User: The target is a PEGA domain-containing protein from a marine sediment metagenome.

Target sequence: MPVTTTKIVPFLEKAELSVNTTPVKGDVAIDGKRWGKAPLLGQFAAGSYEISFGAVEGYDSPGPERVTLRAGVLIGVTAEYKGAEERRLRVRYA

Starting minibinder: SKLEYKKKMKNLRKELSKKYGLRSPRFLKSIERSFLKSIDKKNYFEVPLPSSLSNNPEDRKIFTDATSEFQKLFIEFRRELRREARRSQ

Computed backbone of the complex, before any changes:
């Protein structure tokens, strides 16, 4: 379960997770629960999490990624959406 | 190439050190090193959080902003690797 970032916890070290998407902004879910629309940065309890990405019209969504968060470490994930129509057009002209 | 992106990472660290001047915290080198290690991983990076961040909001902003700049180069490099793989198919 993600820990909210609205409180200062000076004696507890939390893990940090940054999630970005490119070239479009996608919705991000952590263990199936929607977190928000990228880009996102937040604090989490240490542990293993599955990051998944919502659909964006005109693009193929990136697949889910599993990450292990550790206290005192920022982990950053960048996921890429691929334009479905642009891929078909490039193949035809290549 | 990987070597060219390593040079770009080093140049970015030097640029950021000049940008922050006297406030150039030593963790910029740590961020660069972390991204150099991350280049061989899939689509993620790992950066140790400096202990000074809990006591210094200005360092927190510098850390966040600098990490974002390194991340831009990391994303760019990953995209080029993917383009090269697609061309060889």
């Amino acid at each position: 379960m993600p820990v909210t970032t609205t409180k200062i916890v000076p004696f507890l070290e939390k893990a940090e997770l940054s999630v970005n998407t490119t070239p479009v902004k996608g919705d991000v879910a952590i263990d199936g629960k929607r977190w928000g629309k990228a880009p996102l940065l937040g604090q989490f309890a240490a542990g293993s999490y599955e990051i998944s990405f919502g659909a964006v019209e005109g693009y193929d969504s990136p697949g889910p990624e599993r990450v292990t968060l550790r206290a005192g470490v920022l982990i950053g994930v960048t996921a890429e959406y691929k334009g479905a129509e642009e891929r078909r057009l490039r193949v035809r002209y290549a | 190439s990987k070597l060219e992106y390593k040079k770009k990472m080093k140049n970015l660290r030097k640029e950021l050190s000049k940008k922050y001047g006297l406030r150039s915290p030593r963790f910029l080198k740590s961020i660069e090193r972390s991204f150099l290690k991350s280049i061989d991983k899939k689509n993620y990076f790992e950066v140790p959080l400096p202990s000074s961040l809990s006591n210094n909001p200005e360092d927190r902003k510098i850390f966040t902003d600098a990490t974002s700049e390194f991340q831009k180069l990391f994303i760019e490099f990953r995209r080029e690797l993917r383009r090269e793989a697609r061309r060889s198919q």

All structures and binding changes here are computed predictions, not measurements.

Does the binder mutant Y44→Q, L49→R, I75→V retain, exceed or fall short of the starting design's binding?

Advisor: It is predicted to fall far short, so the start remains the current lead. Binder L49 lies against target E16, G72 and V73. Arginine keeps the backbone hydrogen bond to G72 and adds a salt bridge to E16, but leaves V73. Binder Q44 and V75 keep their predecessors' contacts. Lost nonpolar packing may matter, though no edit is isolated.

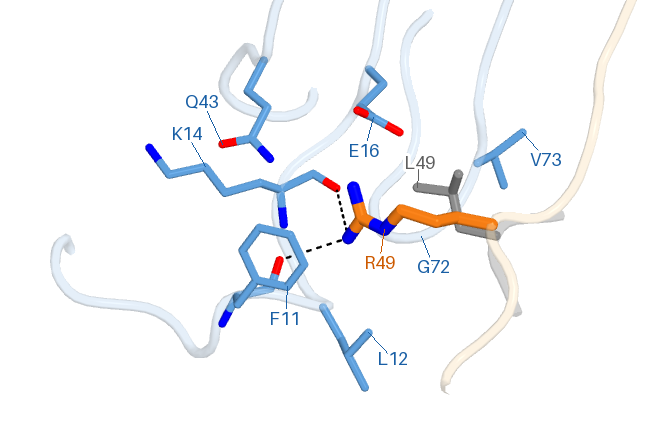
L49→R near target F11, K14, E16 and G72, with the old side chain gray, the new one orange and target residues blue. Only one of the repeated predictions is pictured each time, with dashes for its possible hydrogen bonds; the text goes by what most predictions agree on, which may be fewer bonds.

User: Should I expect N43→H, R60→H, Q71→L to boost binding?

Advisor: No, expect a steep decline, with no reliable placement of the binder. In the current lead, N43 has a backbone hydrogen bond to target T78, and R60 pairs with target E16. Histidine is mostly uncharged, so it probably replaces that salt bridge poorly.

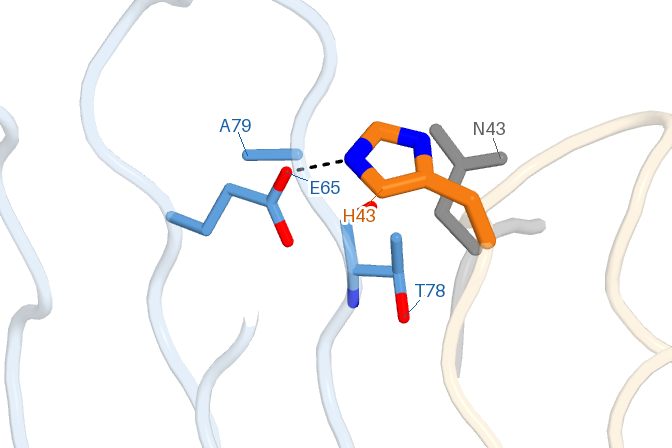
N43→H near target E65, T78 and A79.

User: Is the effect of N43→P, S54→R on affinity enhancing, neutral or detrimental?

Advisor: Enhancing, as predicted, and this becomes the current lead. Both edits sit in binder loops. S54 has no lasting contact, whereas the long arginine reaches target F11. P43 gives up the backbone bond to target T78. The new packing, or a loop stiffened by proline, may outweigh that loss.

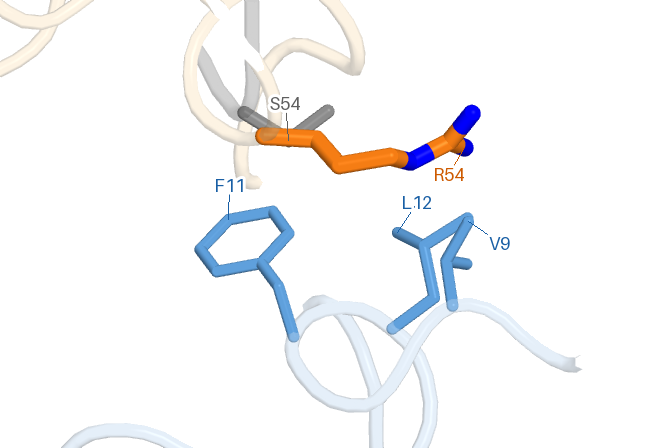
S54→R near target V9, F11 and L12.

User: Is T64→R, Q71→H deleterious to binding?

Advisor: Yes, strongly deleterious in the prediction, so neither edit is kept. On the binder's third helix, T64 only grazes target L41, while arginine packs there and takes over the salt bridge to target E16 from binder R60. H71 keeps glutamine's hydrogen bond to target N20 and adds one to T78. These contacts don't explain the drop.

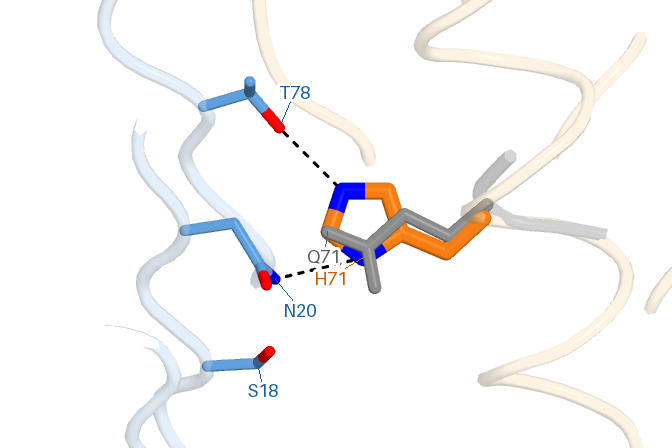
Q71→H near target S18, N20 and T78.

User: Is E46→K, P48→A, I75→R a downgrade from the current lead?

Advisor: Yes, a large predicted downgrade, with no dependable bound arrangement. Binder E46 sits on the strand that pairs with the target and forms a salt bridge with target R70, which lysine would likely repel. The other edits remove a rigid proline and put a charge where isoleucine rests on target T78.

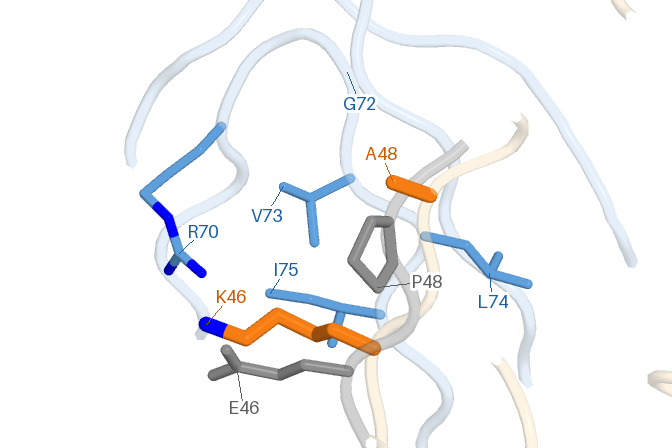
E46→K and P48→A, overlaid on the earlier design's pose, near target R70, G72, V73 and I75.

User: How does F45→I, R79→P compare with the current lead?

Advisor: It falls far short in the prediction, and the binder finds no convincing position. Its F45 ring covers target L74 and G76, which isoleucine may do less well. Binder R79 hardly reaches the target, but proline there could disrupt the third helix.

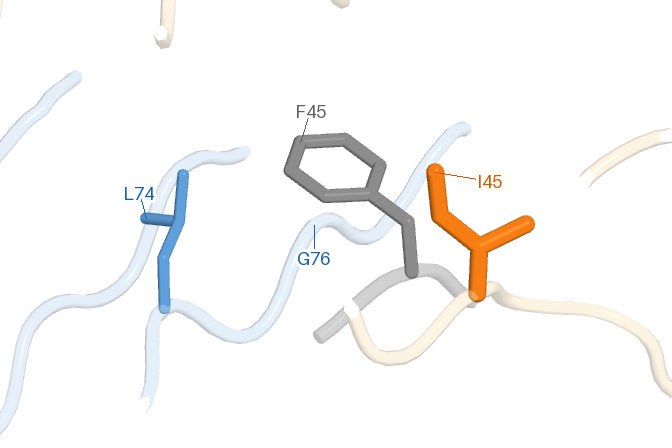
F45→I near target L74 and G76.

User: Would F45→V, E46→P boost binding?

Advisor: No, expect a sharp decline, again without a trustworthy pose. Valine offers target L74 and G76 less surface than phenylalanine. Proline removes the charge facing target R70 and tends to distort strands, so it may also upset the backbone pairing.

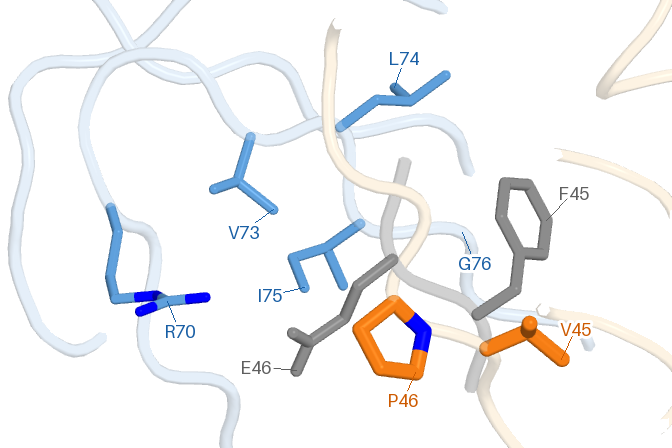
F45→V and E46→P near target R70, L74, I75 and G76.

User: How would you classify E4→K, S68→L, Q71→H?

Advisor: As enhancing in the prediction, and it becomes the current lead. Unlike serine, binder L68 packs against target L41. H71 trades glutamine's hydrogen bond to target N20 for bonds to S18, T78 and the V77 backbone, while lying against S18, V19, N20 and G76. Binder position 4 stays out of contact.

Q71→H fared badly alongside T64→R, so its effect seems to depend on its surroundings. L68 may help seat the helix, since binder T67 now also reaches target L41 and L74.

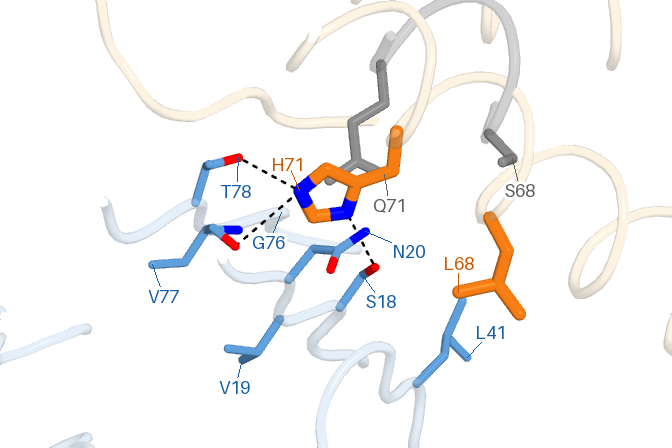
S68→L and Q71→H near target S18, N20, L41 and T78.

User: Does V47→Y, R54→Y, I75→Y harm binding?

Advisor: Yes, the predicted harm is large, and the current lead stands. Binder Y47 keeps the backbone bond to target L74 but loses valine's packing there. Y75 touches only target T78, where isoleucine also covers N20 and T22. Y54 stays on target F11. The rings at 47 and 75 may be too bulky to fit closely.

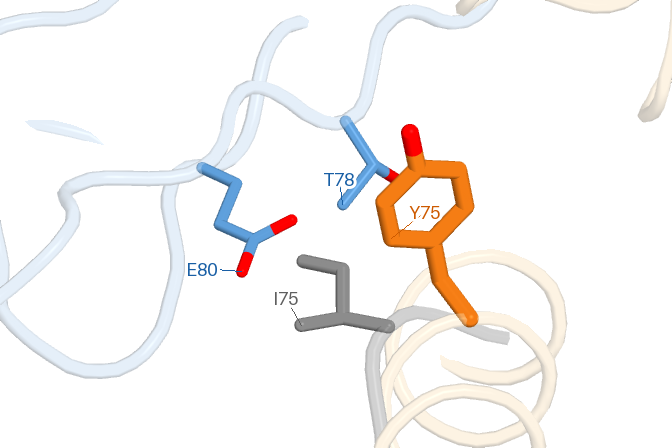
I75→Y near target T78 and E80, with the old binder overlaid on the new pose.

User: Should T64→R, T67→V be considered a downgrade?

Advisor: No, it is a predicted upgrade and becomes the current lead. Binder R64 reaches further than threonine, packing on target L41 and E16 and taking over the E16 salt bridge, while binder R60 settles on target F11. V67 touches target L41 and L74 as threonine does, but a methyl in place of the hydroxyl probably suits those leucines better. T64→R featured in an earlier loss, so L68 or V67 may be what lets it fit.

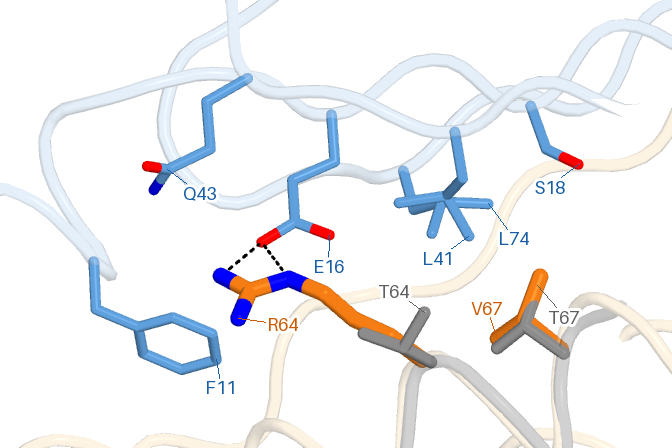
T64→R and T67→V near target E16, L41 and L74.

User: Does Y44→H, R54→Y, R60→N retain, exceed or fall short of the current lead's binding?

Advisor: It is predicted to retain it, and the edits are not adopted. Binder H44 gains a hydrogen bond to target E65. Y54 leaves arginine's spot on target L12 and bonds to E16 and Q43. The shorter N60 loses target F11, as do binder L49 and L53. The polar gains may simply offset the lost packing.

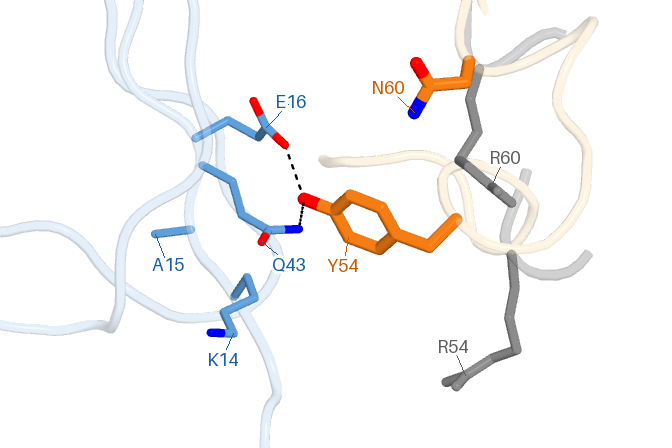
R54→Y and R60→N near target K14, E16 and Q43, with the old binder overlaid on the new pose.

User: Can I expect a boost from S51→A, F63→W?

Advisor: No, expect essentially no change, so the current lead stays. Tryptophan at binder position 63 packs on target L74, which phenylalanine only brushes, and position 51 remains at the fringe of target L12. The larger ring fits without any evident benefit.

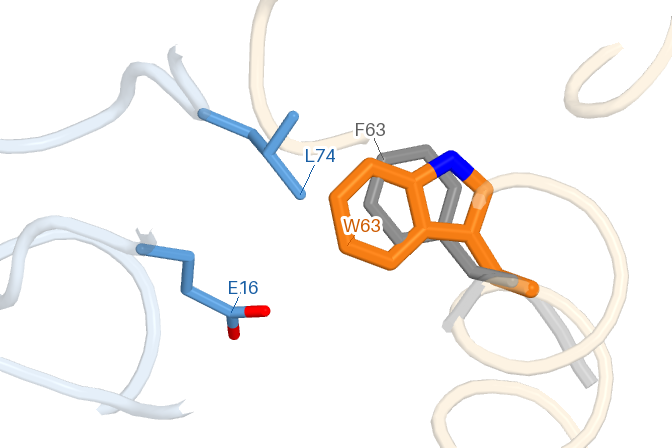
F63→W near target E16 and L74.

User: Is L49→Q, L68→T, I75→Y enhancing, neutral or detrimental?

Advisor: Severely detrimental in the prediction, with no well-defined complex. The mutant replaces three aliphatic binder contacts: L49 on target F11, E16, G72 and V73, L68 on L41, and I75 on N20, T22 and T78. More polar replacements plausibly weaken these patches, but their shares can't be separated.

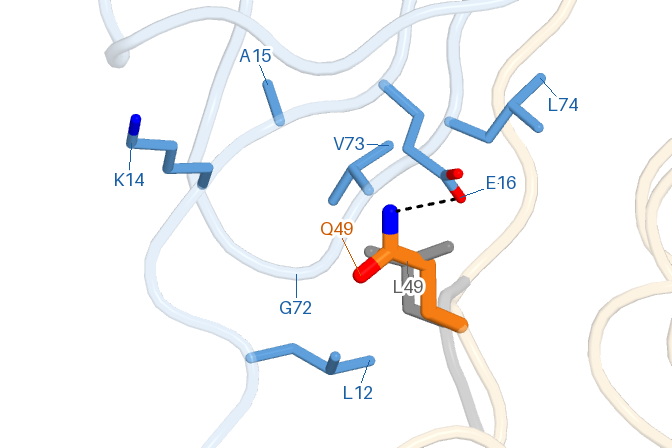
L49→Q near target E16, G72 and V73.

User: Is Y44→S, L49→I deleterious?

Advisor: Yes, it is predicted to be deleterious, so it is set aside. Binder position 44 only skims target G76 either way. I49 keeps leucine's contacts and adds target L74, yet binder H71 loses its packing on target G76 and its bond to the V77 backbone. A small shift along the interface could be responsible.

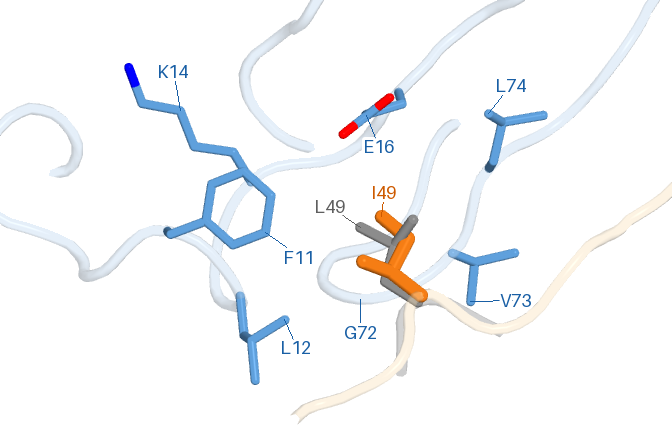
L49→I near target F11, E16, V73 and L74.

User: Would you count F63→W, I75→A as a downgrade?

Advisor: No, it is modelled as a lateral move, and the current lead is unchanged. Binder A75 gives up most of isoleucine's contact with target N20, T22 and T78, while W63 spreads across target F11, E16 and L74. Since F63→W also came in an earlier neutral mutant, the packing at 75 may be dispensable, although tryptophan could be compensating.

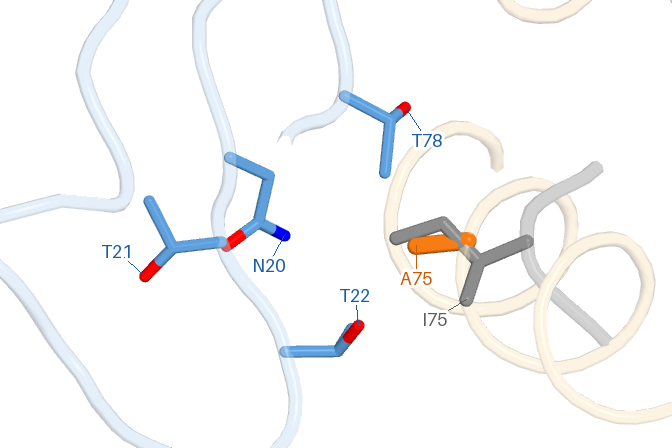
I75→A near target N20, T22 and T78.

User: Where does Y44→D, F45→M, E46→S stand against the current lead?

Advisor: Its predicted binding falls far short. Binder M45 loses phenylalanine's packing on target L74 and G76 along with the backbone bond to G76, and S46 cannot form the salt bridge to target R70. D44 makes no stable contact. The binder shifts, suggesting that this strand holds it in register.

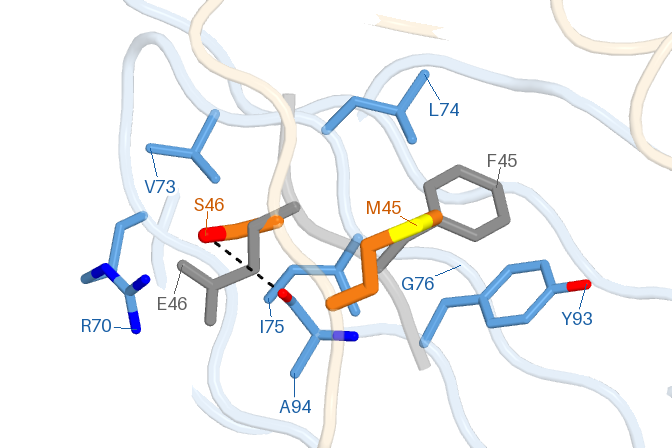
F45→M and E46→S near target R70, L74, I75 and G76.

User: Should F74→Y, R82→F improve binding?

Advisor: No, expect a large decline. Binder F82 still lies against target E80 but cannot pair with its charge as arginine does. Binder position 74 stays marginal to target T78, and H71 loses its bond to the target V77 backbone. The missing salt bridge is a plausible cause, though the added hydroxyl could also disturb the binder's own packing.

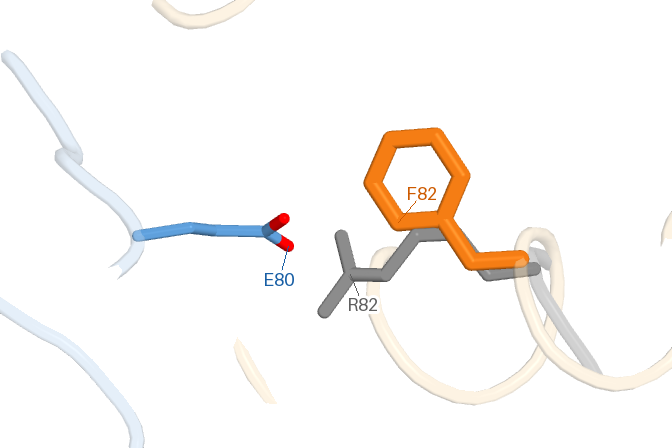
R82→F near target E80.

User: Which design is best overall, and what does this target want from a binder?

Advisor: The best carries E4→K, N43→P, S54→R, T64→R, T67→V, S68→L and Q71→H. It is predicted to bind far better than the start, with a confidently modelled interface.

Final sequence: SKLKYKKKMKNLRKELSKKYGLRSPRFLKSIERSFLKSIDKKPYFEVPLPSSLRNNPEDRKIFRDAVLEFHKLFIEFRRELRREARRSQ

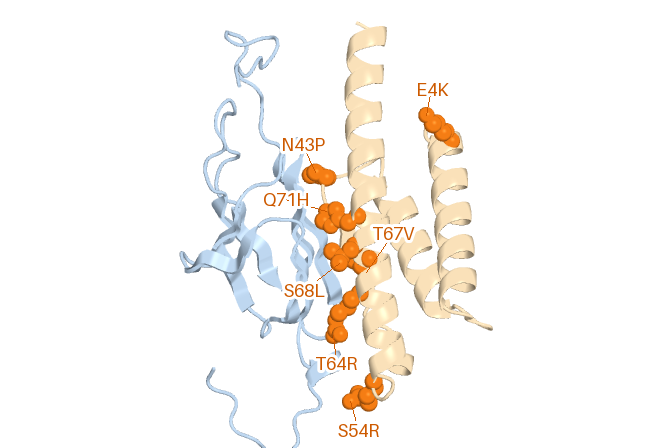
The final complex, with the target pale blue, the binder pale orange and side chains that differ from the start as orange spheres.

The predictions favor a binder strand and adjoining loop whose backbone pairs with target G72, L74 and G76. Along it, they favor aromatic F45 over target L74 and G76, acidic E46 facing R70, compact V47 on L74, and leucine at 49 beside F11 and V73.

On the binder's third helix, they favor nonpolar V67 and L68 against target L41, a hydrogen-bonding H71 between S18 and T78, and arginines at 64 and 82 opposite E16 and E80. Binder L53, R54 and R60 cover target F11 and L12. Binder position 63 tolerates tryptophan, and alongside it 75 tolerates alanine.

The predictions argue against replacing binder F45, E46, L49 or R82, placing proline within the strand or helix, and putting tyrosine at 47 or 75. Every mutant combines edits, so these preferences are inferences, and extra contacts alone do not guarantee better predicted binding.